# Reshaping a minibinder against a HAMP domain-containing protein

The starting design is a helical minibinder of 87 residues that lays its second and fourth helices against a HAMP domain-containing protein from an unclassified Acidobacteriota bacterium. All structures here are computed, and every effect on binding is a judgement from a predicted interface, not a measurement.

Target: MDWVSELRHGFRQLPTGQAAGVSFADREDAIGDVGREFNALAAALGEAGPGGLGREQVHALRNRLAGILAALHVLRAGEELSSEQKEELRDVFEEARKLDAAWRGGRA

Starting binder: MSTVTLAEIREEFEEVMEAVKGKDDDANTLARLVLRFYRKFQKLEEEVFDNDDLPDDVRESEEEDEKAEELKDLFFDFIDLLQELLD

The two are predicted to dock like this:
């Protein structure tokens, strides 16, 4: 499975609480780093449980999400991704922004 | 508490973004640089919030809430800035 497609699926599963870790986290490059950060994000969400997120948890989650998105924007601007992968990243960015909005609303 | 301050974090972010904007390296190396910056920011955030064990002193709790809000806004301001610079 292509790593962008796997990441998109992972982000769509995060709100359900059933996101599995991504397999590309074993890579020794920036894509692998993104995978490791996503897996840490998923694990932290799983530990928070369905009862809600504390202030500290939200800040840690938003920081990790920001790092993932920043790295993805850098990769998108480069030459390593196909046009199809760059288009699919739009969906990833959209799912990530929905998560962030939900986290901001849950704190207000 | 780390020796890193919010002012130092802003300066480091600007250096990272200048490297990204200038394409000083390939995308893989630049993406790793960006992630390294955000890991430092993660550690600073953890150190700031370790003080939640303080007594119920309303003044100090409100000050921590303001720092937390500022850090949160900074995180997503960085993302917005990154999008503008990479367009």
């Amino acid at each position: 499975m292509d790593w962008v497609s796997e990441l998109r699926h992972g982000f769509r599963q995060l709100p359900t609480g059933q996101a599995a870790g991504v397999s590309f986290a074993d890579r020794e490059d920036a894509i692998g780093d993104v995978g490791r950060e996503f897996n840490a994000l998923a694990a932290a969400l799983g530990e928070a449980g369905p009862g809600g997120l504390g202030r500290e948890q939200v800040h840690a989650l938003r920081n990790r999400l920001a790092g993932i998105l920043a790295a993805l924007h850098v990769l998108r601007a480069g030459e390593e991704l196909s046009s199809e992968q760059k288009e699919e990243l739009r969906d990833v960015f959209e799912e990530a922004r929905k998560l962030d909005a939900a986290w901001r609303g849950g704190r207000a | 508490m780390s020796t890193v301050t919010l002012a130092e974090i802003r300066e480091e972010f600007e250096e990272v973004m200048e490297a990204v904007k200038g394409k000083d390296d390939d995308a893989n190396t630049l993406a790793r640089l960006v992630l390294r910056f955000y890991r430092k920011f993660q550690k600073l955030e953890e150190e700031v919030f370790d003080n939640d064990d303080l007594p119920d002193d309303v003044r100090e709790s409100e000050e921590e809430d303001e720092k937390a809000e500022e850090l949160k806004d900074l995180f997503f301001d960085f993302i917005d800035l990154l999008q503008e610079l990479l367009d």

Most of the interface follows the target's helical stretch from Arg55 to Leu75. Its small residues Ala66, Gly67, Ala70 and Ala71 lie beneath the binder's Ala31, Val34, Leu35, Tyr38 and Ile79. At one end, binder Lys72 and Phe76 meet target Arg62; at the other, binder Leu86 reaches target His73 and Val74. Binder Arg32 and Arg39 form salt bridges with Asp33 and Glu37 on another target helix.

Each design below modifies the reference, meaning the best design so far, and is compared with it.

## Lys72 to leucine, Phe76 to tryptophan

Leucine in place of Lys72 and tryptophan in place of Phe76, both on the binder's fourth helix, are together predicted to boost binding. The lysine holds a positive charge near target Arg62; leucine removes it, keeps contact with His59 and Arg62, and adds Asn63. Where phenylalanine touches target Arg62 and Asp100, tryptophan hydrogen-bonds to the Arg62 backbone and spreads across Leu65, Ala66, Leu69 and Asp100. Less repulsion and more buried surface could both contribute. This becomes the reference.

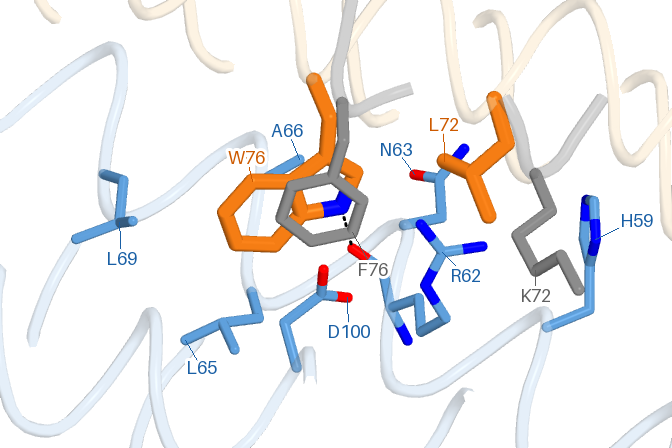
Binder Leu72 and Trp76 near target His59, Arg62, Leu65, Leu69 and Asp100, with old side chains gray, new ones orange and target residues blue. Each close-up shows one of several predicted models, with close polar atoms joined by dashes; the text follows the consensus of the predictions, so the two can differ.

## Glu8 to aspartate, Glu45 to glutamine, Gln83 to glycine

With aspartate in place of Glu8, glutamine in place of Glu45 and glycine in place of Gln83, predicted affinity is much lower. The binder shifts on the target. Its Gln45 still touches target His59 but lacks the glutamate's hydrogen bond, and Gly83 only grazes target His73. Glycine may also loosen the fourth helix. Binder position 8 has no lasting target contact either way.

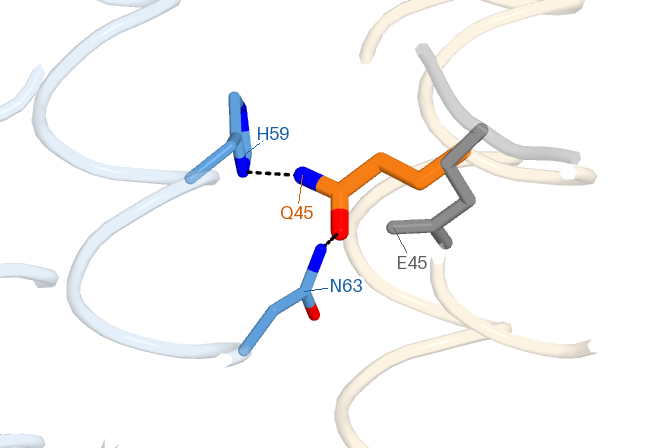
Glutamine in place of Glu45 beside target His59 and Asn63, with the old binder laid onto the new pose.

## Phe41 to valine, Phe49 to methionine, Asp65 to valine

A design with valine in place of Phe41, methionine in place of Phe49 and valine in place of Asp65 comes out far behind in the prediction. It cannot be placed reliably, so only the old contacts are informative. Binder Phe41 rests against target Asn63, Phe49 covers target Glu56 and His59, and Asp65 pairs with target Arg55. Giving up both rings and a salt bridge may leave this end poorly supported.

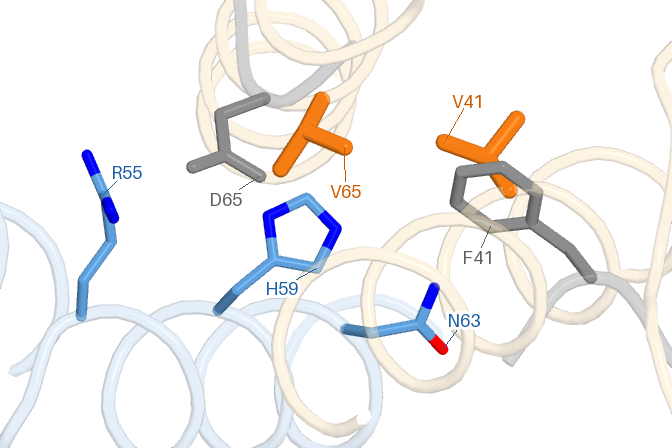
Valines in place of Phe41 and Asp65, laid onto the earlier pose near target Arg55, His59 and Asn63.

## Gln42 to arginine, Phe49 to methionine

Arginine in place of Gln42, combined with methionine in place of Phe49, is expected to reduce affinity sharply. In the reference, binder Gln42 touches target Asn63, but the new binding arrangement is too uncertain to read. Met49 is common to this design and the previous one, which casts suspicion on it without isolating it.

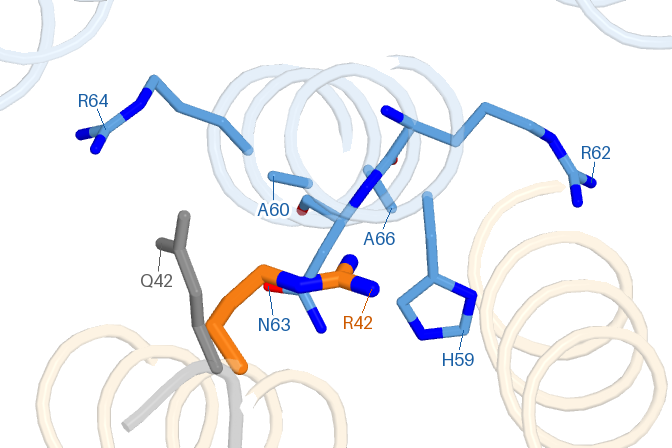
Arginine in place of Gln42, laid onto the earlier pose near target Arg62, Asn63 and Arg64.

## Asn28 to aspartate, Gln42 to arginine

Aspartate in place of Asn28 and arginine in place of Gln42 leave predicted affinity essentially unchanged. Binder Asp28 keeps the hydrogen bond to the backbone of target Ala30 but sits near negatively charged Asp29. Binder Arg42 gains a salt bridge to target Glu37 while approaching positively charged Arg64. Gains and repulsions may cancel, and the reference stays. Arg42 appears tolerable, which strengthens the case against Met49.

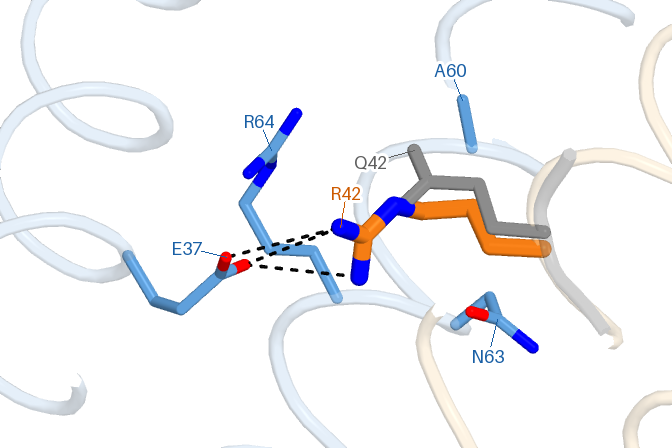
Arginine in place of Gln42 among target Glu37, Asn63 and Arg64.

## Asn28 to tyrosine, Ala31 to asparagine, Ala68 to glycine

Tyrosine in place of Asn28, asparagine in place of Ala31 and glycine in place of Ala68 are predicted to diminish binding greatly. No dependable complex emerges. Binder Ala31 ordinarily nestles against target Val74 and Leu75, a nonpolar spot that probably suits asparagine poorly. Tyrosine might also disrupt the bond from binder Asn28 to target Ala30, and glycine could weaken the helix at binder Ala68, which only brushes target His59.

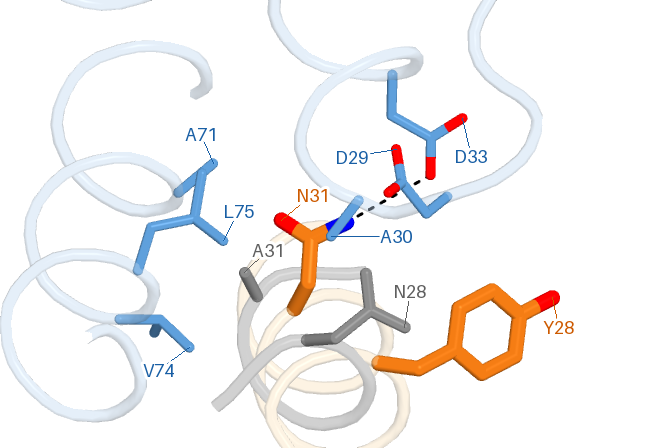
Tyrosine in place of Asn28 and asparagine in place of Ala31, with target Ala30, Val74 and Leu75.

## Asn28 to aspartate, Tyr38 to phenylalanine

Predicted affinity is higher with aspartate in place of Asn28 and phenylalanine in place of Tyr38. Binder Asp28 behaves as before, while Phe38 stays over target Ala66 and Gly67, though without tyrosine's contact with Ala70. A ring with no hydroxyl to satisfy may suit this flat, nonpolar surface. Since Asp28 has already appeared in a neutral design, Phe38 is the likelier contributor, but it is not tested alone. Both enter the reference.

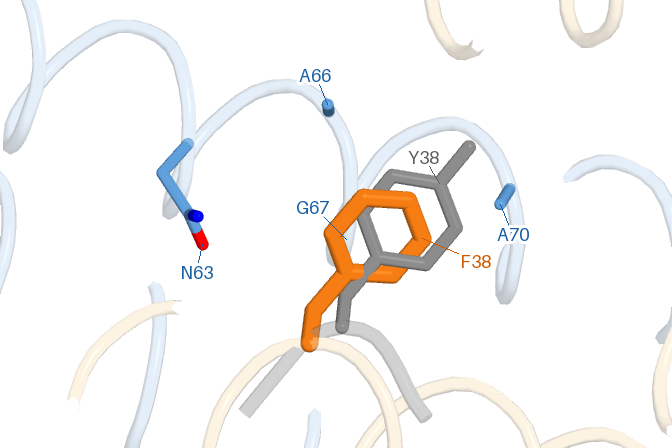
Phenylalanine in place of Tyr38 over target Ala66, Gly67 and Ala70.

## Phe49 to tryptophan, Leu82 to serine

Tryptophan in place of Phe49, paired with serine in place of Leu82, comes out behind in the prediction. The larger ring at binder position 49 adds target Glu56 to its contact with His59. Binder Ser82, however, keeps only target His73, whereas leucine also covers Ala70. Losing that hydrophobic cover may outweigh anything the ring supplies.

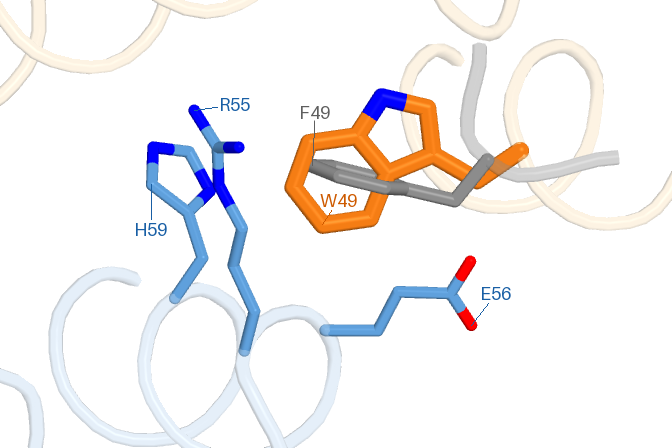
Tryptophan in place of Phe49 near target Arg55, Glu56 and His59.

## Phe38 to leucine, Glu66 to isoleucine

Leucine in place of Phe38 and isoleucine in place of Glu66 are expected to reduce affinity substantially. Binder Leu38 keeps target Gly67 but loses Ala66, and binder Ile66 gives up the glutamate's faint contact with target Arg55. New polar contacts elsewhere do not compensate. The target's small side chains probably need a broad ring to fill the space above them.

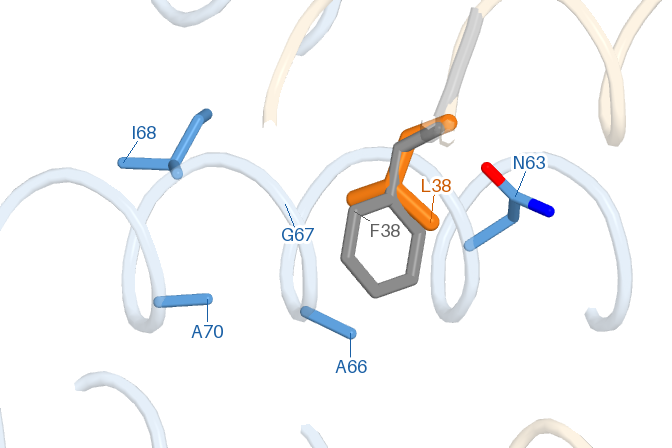
Leucine in place of Phe38 facing target Ala66, Gly67 and Ala70.

## Leu30 to glutamine, Glu45 to glutamine

With glutamine in place of both Leu30 and Glu45, predicted affinity is lower. Binder position 30 only skims target Val74 in either form. Binder Gln45 again lacks the hydrogen bond to target His59, and the binder also loses salt bridges to target Arg55 and Arg62. Both designs containing Gln45 fall behind, suggesting that an acid is preferable here.

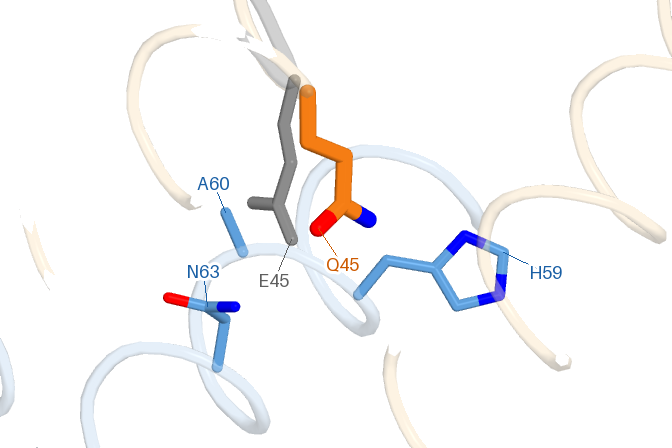
Glutamine in place of Glu45 near target His59, Ala60 and Asn63.

## Leu30 to lysine, Gln42 to arginine, Ile79 to valine

Lysine in place of Leu30, arginine in place of Gln42 and valine in place of Ile79 are expected to enhance affinity. Binder Lys30 remains peripheral, while Arg42 turns a marginal contact into a salt bridge with target Glu37 and closer packing against Asn63 and Arg64. Binder Val79 keeps target Ala66 and trades Ala70 for Leu69, and binder Phe38 now reaches Ala70. The smaller valine may let the helices settle together, though the credit cannot be divided. All three changes are carried forward.

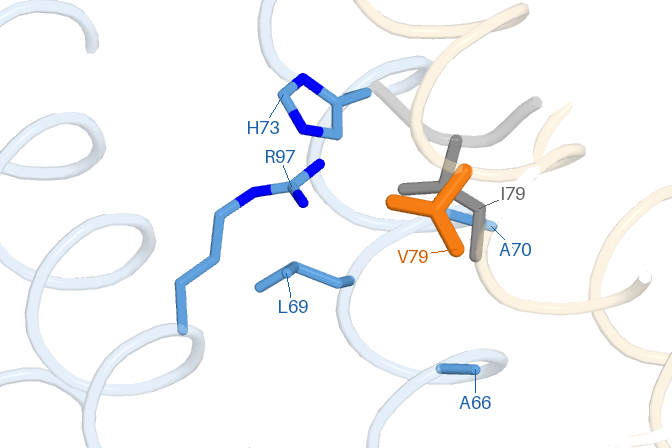
Valine in place of Ile79 beside target Ala66, Leu69 and Ala70.

## Arg32 to asparagine, Val79 to tyrosine

Asparagine in place of Arg32 and tyrosine in place of Val79 put the design far behind in the prediction. Binder Asn32 retains only target Ala30, losing the Asp33 salt bridge and the bond to the Glu28 backbone. Binder Tyr79 leaves target Ala66 for Ala70 and His73, hydrogen-bonding to the histidine. Either the lost polar network or the added bulk could be responsible.

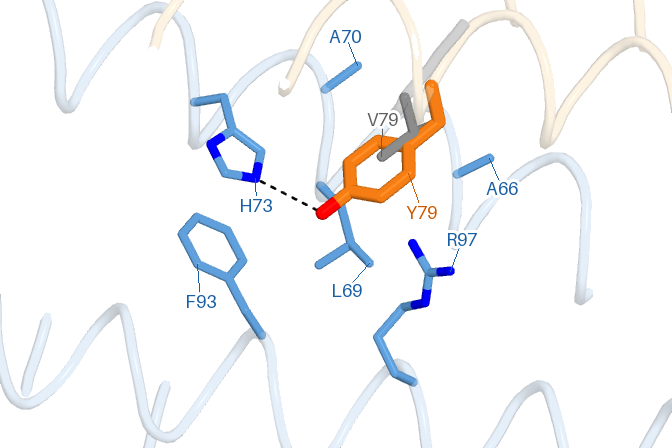
Tyrosine in place of Val79 among target Leu69, Ala70 and His73.

## Ala31 to arginine, Leu86 to isoleucine

Predicted affinity is far lower with arginine in place of Ala31 and isoleucine in place of Leu86. The complex is too uncertain to show new contacts. In the reference, binder Ala31 fits against target Ala71, Val74 and Leu75, and Leu86 covers target His73, Val74 and Ala77. As with asparagine earlier, a larger, polar side chain at position 31 probably fits badly.

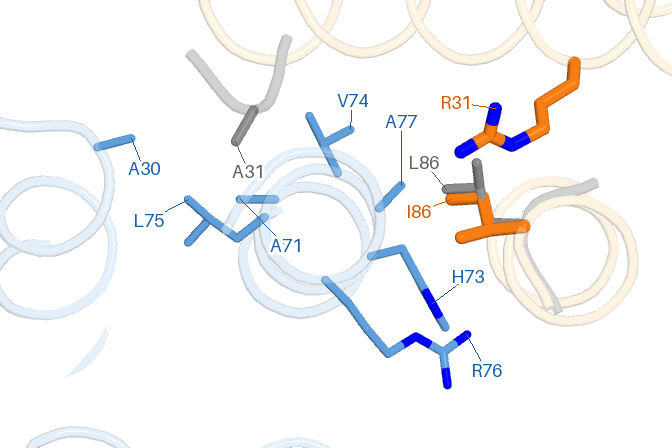
Arginine in place of Ala31 and isoleucine in place of Leu86, with target Ala71, His73, Val74 and Leu75.

## Phe49 to glutamate, Leu86 to isoleucine

Glutamate in place of Phe49, alongside isoleucine in place of Leu86, is predicted to diminish binding. Binder Phe49 by now only brushes target Glu56, and glutamate, perhaps repelled, makes no consistent contact. Binder Ile86 holds target His73 and Ala77 but loses Val74. This milder setback suggests that Arg31 accounts for much of the previous one.

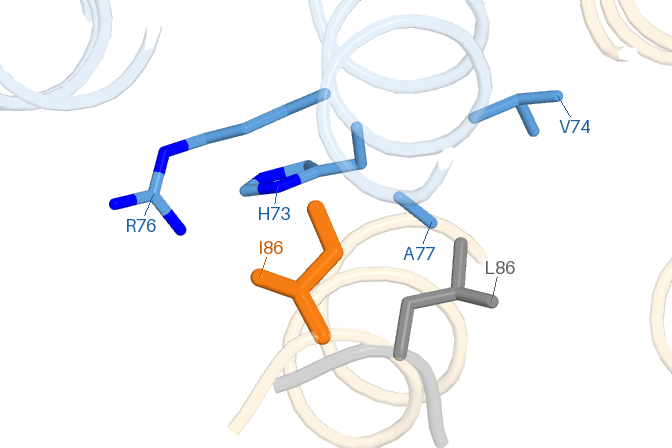
Isoleucine in place of Leu86 near target His73, Val74 and Ala77.

## Val20 to glutamate, Leu72 to alanine

Glutamate in place of Val20 and alanine in place of Leu72 are expected to reduce affinity. On the binder's first helix, Glu20 abandons valine's hydrophobic contact with target Val74. Binder Ala72 still meets target Arg62 but falls short of His59 and Asn63. Each change removes packing, so either could explain the decline.

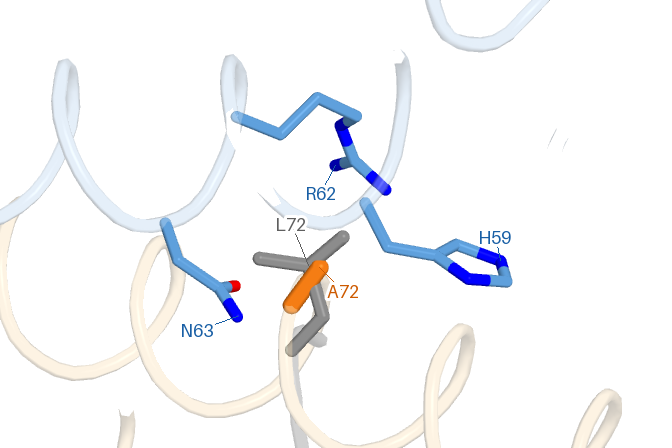
Alanine in place of Leu72 facing target His59, Arg62 and Asn63.

## Ala68 to valine, Phe75 to glutamate

The prediction comes out about level for valine in place of Ala68 and glutamate in place of Phe75. Binder Val68 meets target His59 more fully than alanine does. Binder Glu75 keeps the ring's contact with target Asn63 and adds a hydrogen bond, while binder Glu45 loses its own bond to that residue. This looks like an even exchange, and neither change is kept.

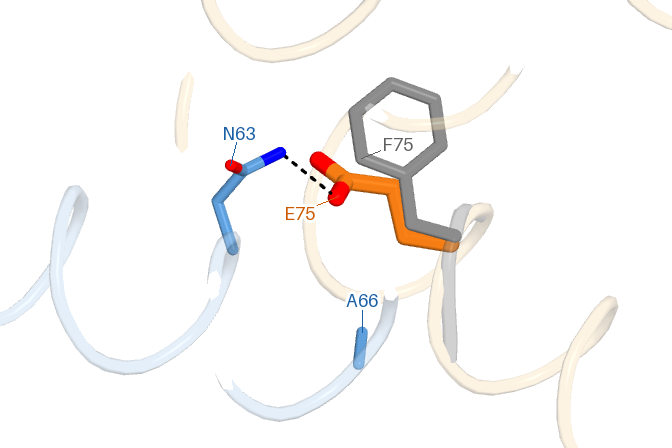
Glutamate in place of Phe75 beside target Asn63 and Ala66.

## Trp76 to arginine, Val79 to glutamine

With arginine in place of Trp76 and glutamine in place of Val79, the design is predicted to bind far more weakly. Binder Trp76 spans target Leu65, Ala66, Leu69 and Arg97 and hydrogen-bonds to Asp100 and the Arg62 backbone; arginine holds no stable contact. Binder Gln79 leaves target Ala66 and Leu69 and merely grazes Arg62. A hydrophobic patch flanked by arginines seems a poor home for these polar replacements.

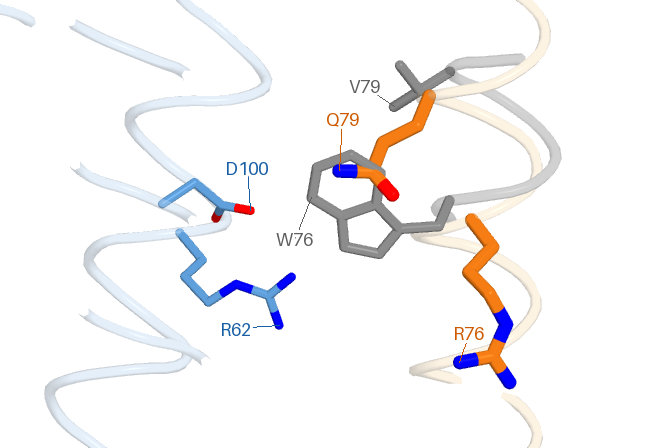
Arginine in place of Trp76 and glutamine in place of Val79, with target Arg62 and Asp100 and the old binder laid onto the new pose.

## Arg32 to lysine, Leu72 to glutamine

Lysine in place of Arg32 and glutamine in place of Leu72 make little difference to predicted affinity. Binder Lys32 stays against target Asp29 and Ala30 but loses the bonds to Glu28 and Asp33, along with the repulsion from Arg36. Binder Gln72 hydrogen-bonds to target His59, Arg62 and Asn63, which may offset those losses. Position 72 seems to accept a polar residue if it is uncharged and long enough. The reference is retained.

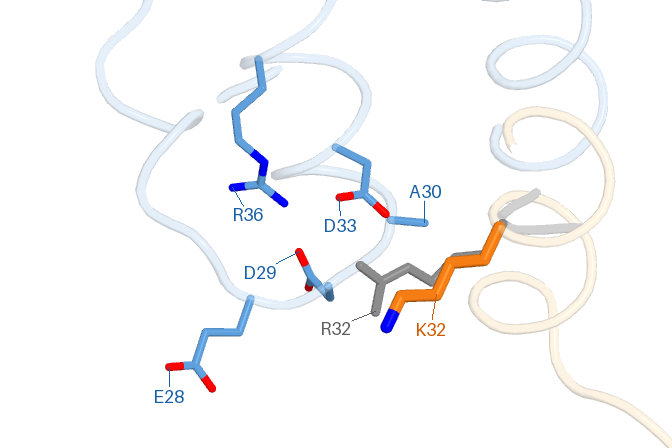
Lysine in place of Arg32 near target Glu28, Asp29, Ala30, Asp33 and Arg36.

## Trp76 to methionine, Gln83 to glutamate, Leu86 to valine

Methionine in place of Trp76, glutamate in place of Gln83 and valine in place of Leu86 come out behind in the prediction. Binder Met76 keeps only target Ala66, and binder Val86 only target Ala77. Binder Glu83 converts a hydrogen bond with target Arg97 into a salt bridge, apparently too little to repay the lost packing.

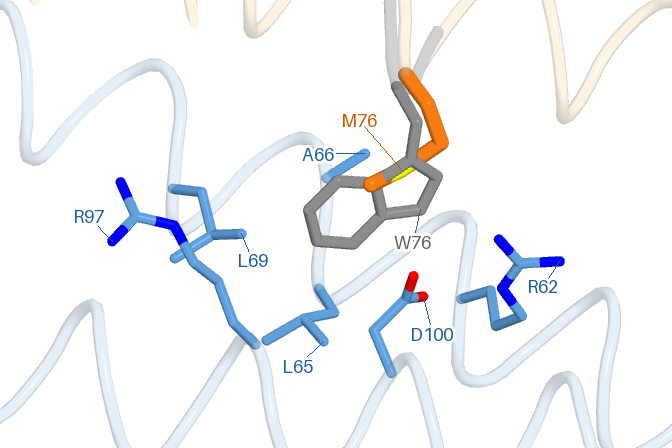
Methionine in place of Trp76 with target Arg62, Leu65, Ala66, Leu69 and Asp100.

## The resulting design and what the target favors

The best design is the one that introduces Lys30, Arg42 and Val79, inheriting Asp28, Phe38, Leu72 and Trp76. Its modelled interface is confident, and its predicted affinity is much higher than that of the starting design.

Final binder: MSTVTLAEIREEFEEVMEAVKGKDDDADTKARLVLRFFRKFRKLEEEVFDNDDLPDDVRESEEEDEKAEELLDLFWDFVDLLQELLD

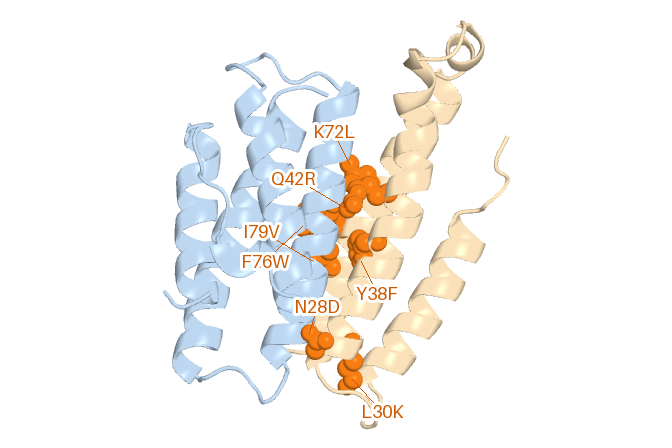
The whole final complex, with the target pale blue, the binder pale orange and side chains that differ from the start as orange spheres.

Because the changes come in groups, these preferences are inferences. The predictions favor close, nonpolar coverage of the target helix from Leu65 to Ala77. On the binder, that means tryptophan at 76 for both packing and hydrogen bonds, phenylalanine at 38 over the target's glycine and alanines, compact valine at 79 and little alanine at 31. Val20, Leu82 and Leu86 complete the cover around target Ala70, His73 and Val74.

Around this core, the predictions favor an uncharged side chain at binder position 72 that reaches target His59 and Asn63, glutamate at 45, and a long basic residue at 32. Arg42 suits target Glu37, and Phe49 is best left alone. They disfavor large or polar residues at binder position 31, loss of the rings at 38 and 76, and shortening the hydrophobic side chains at the edges. An extra salt bridge does not appear to make up for lost packing on this target.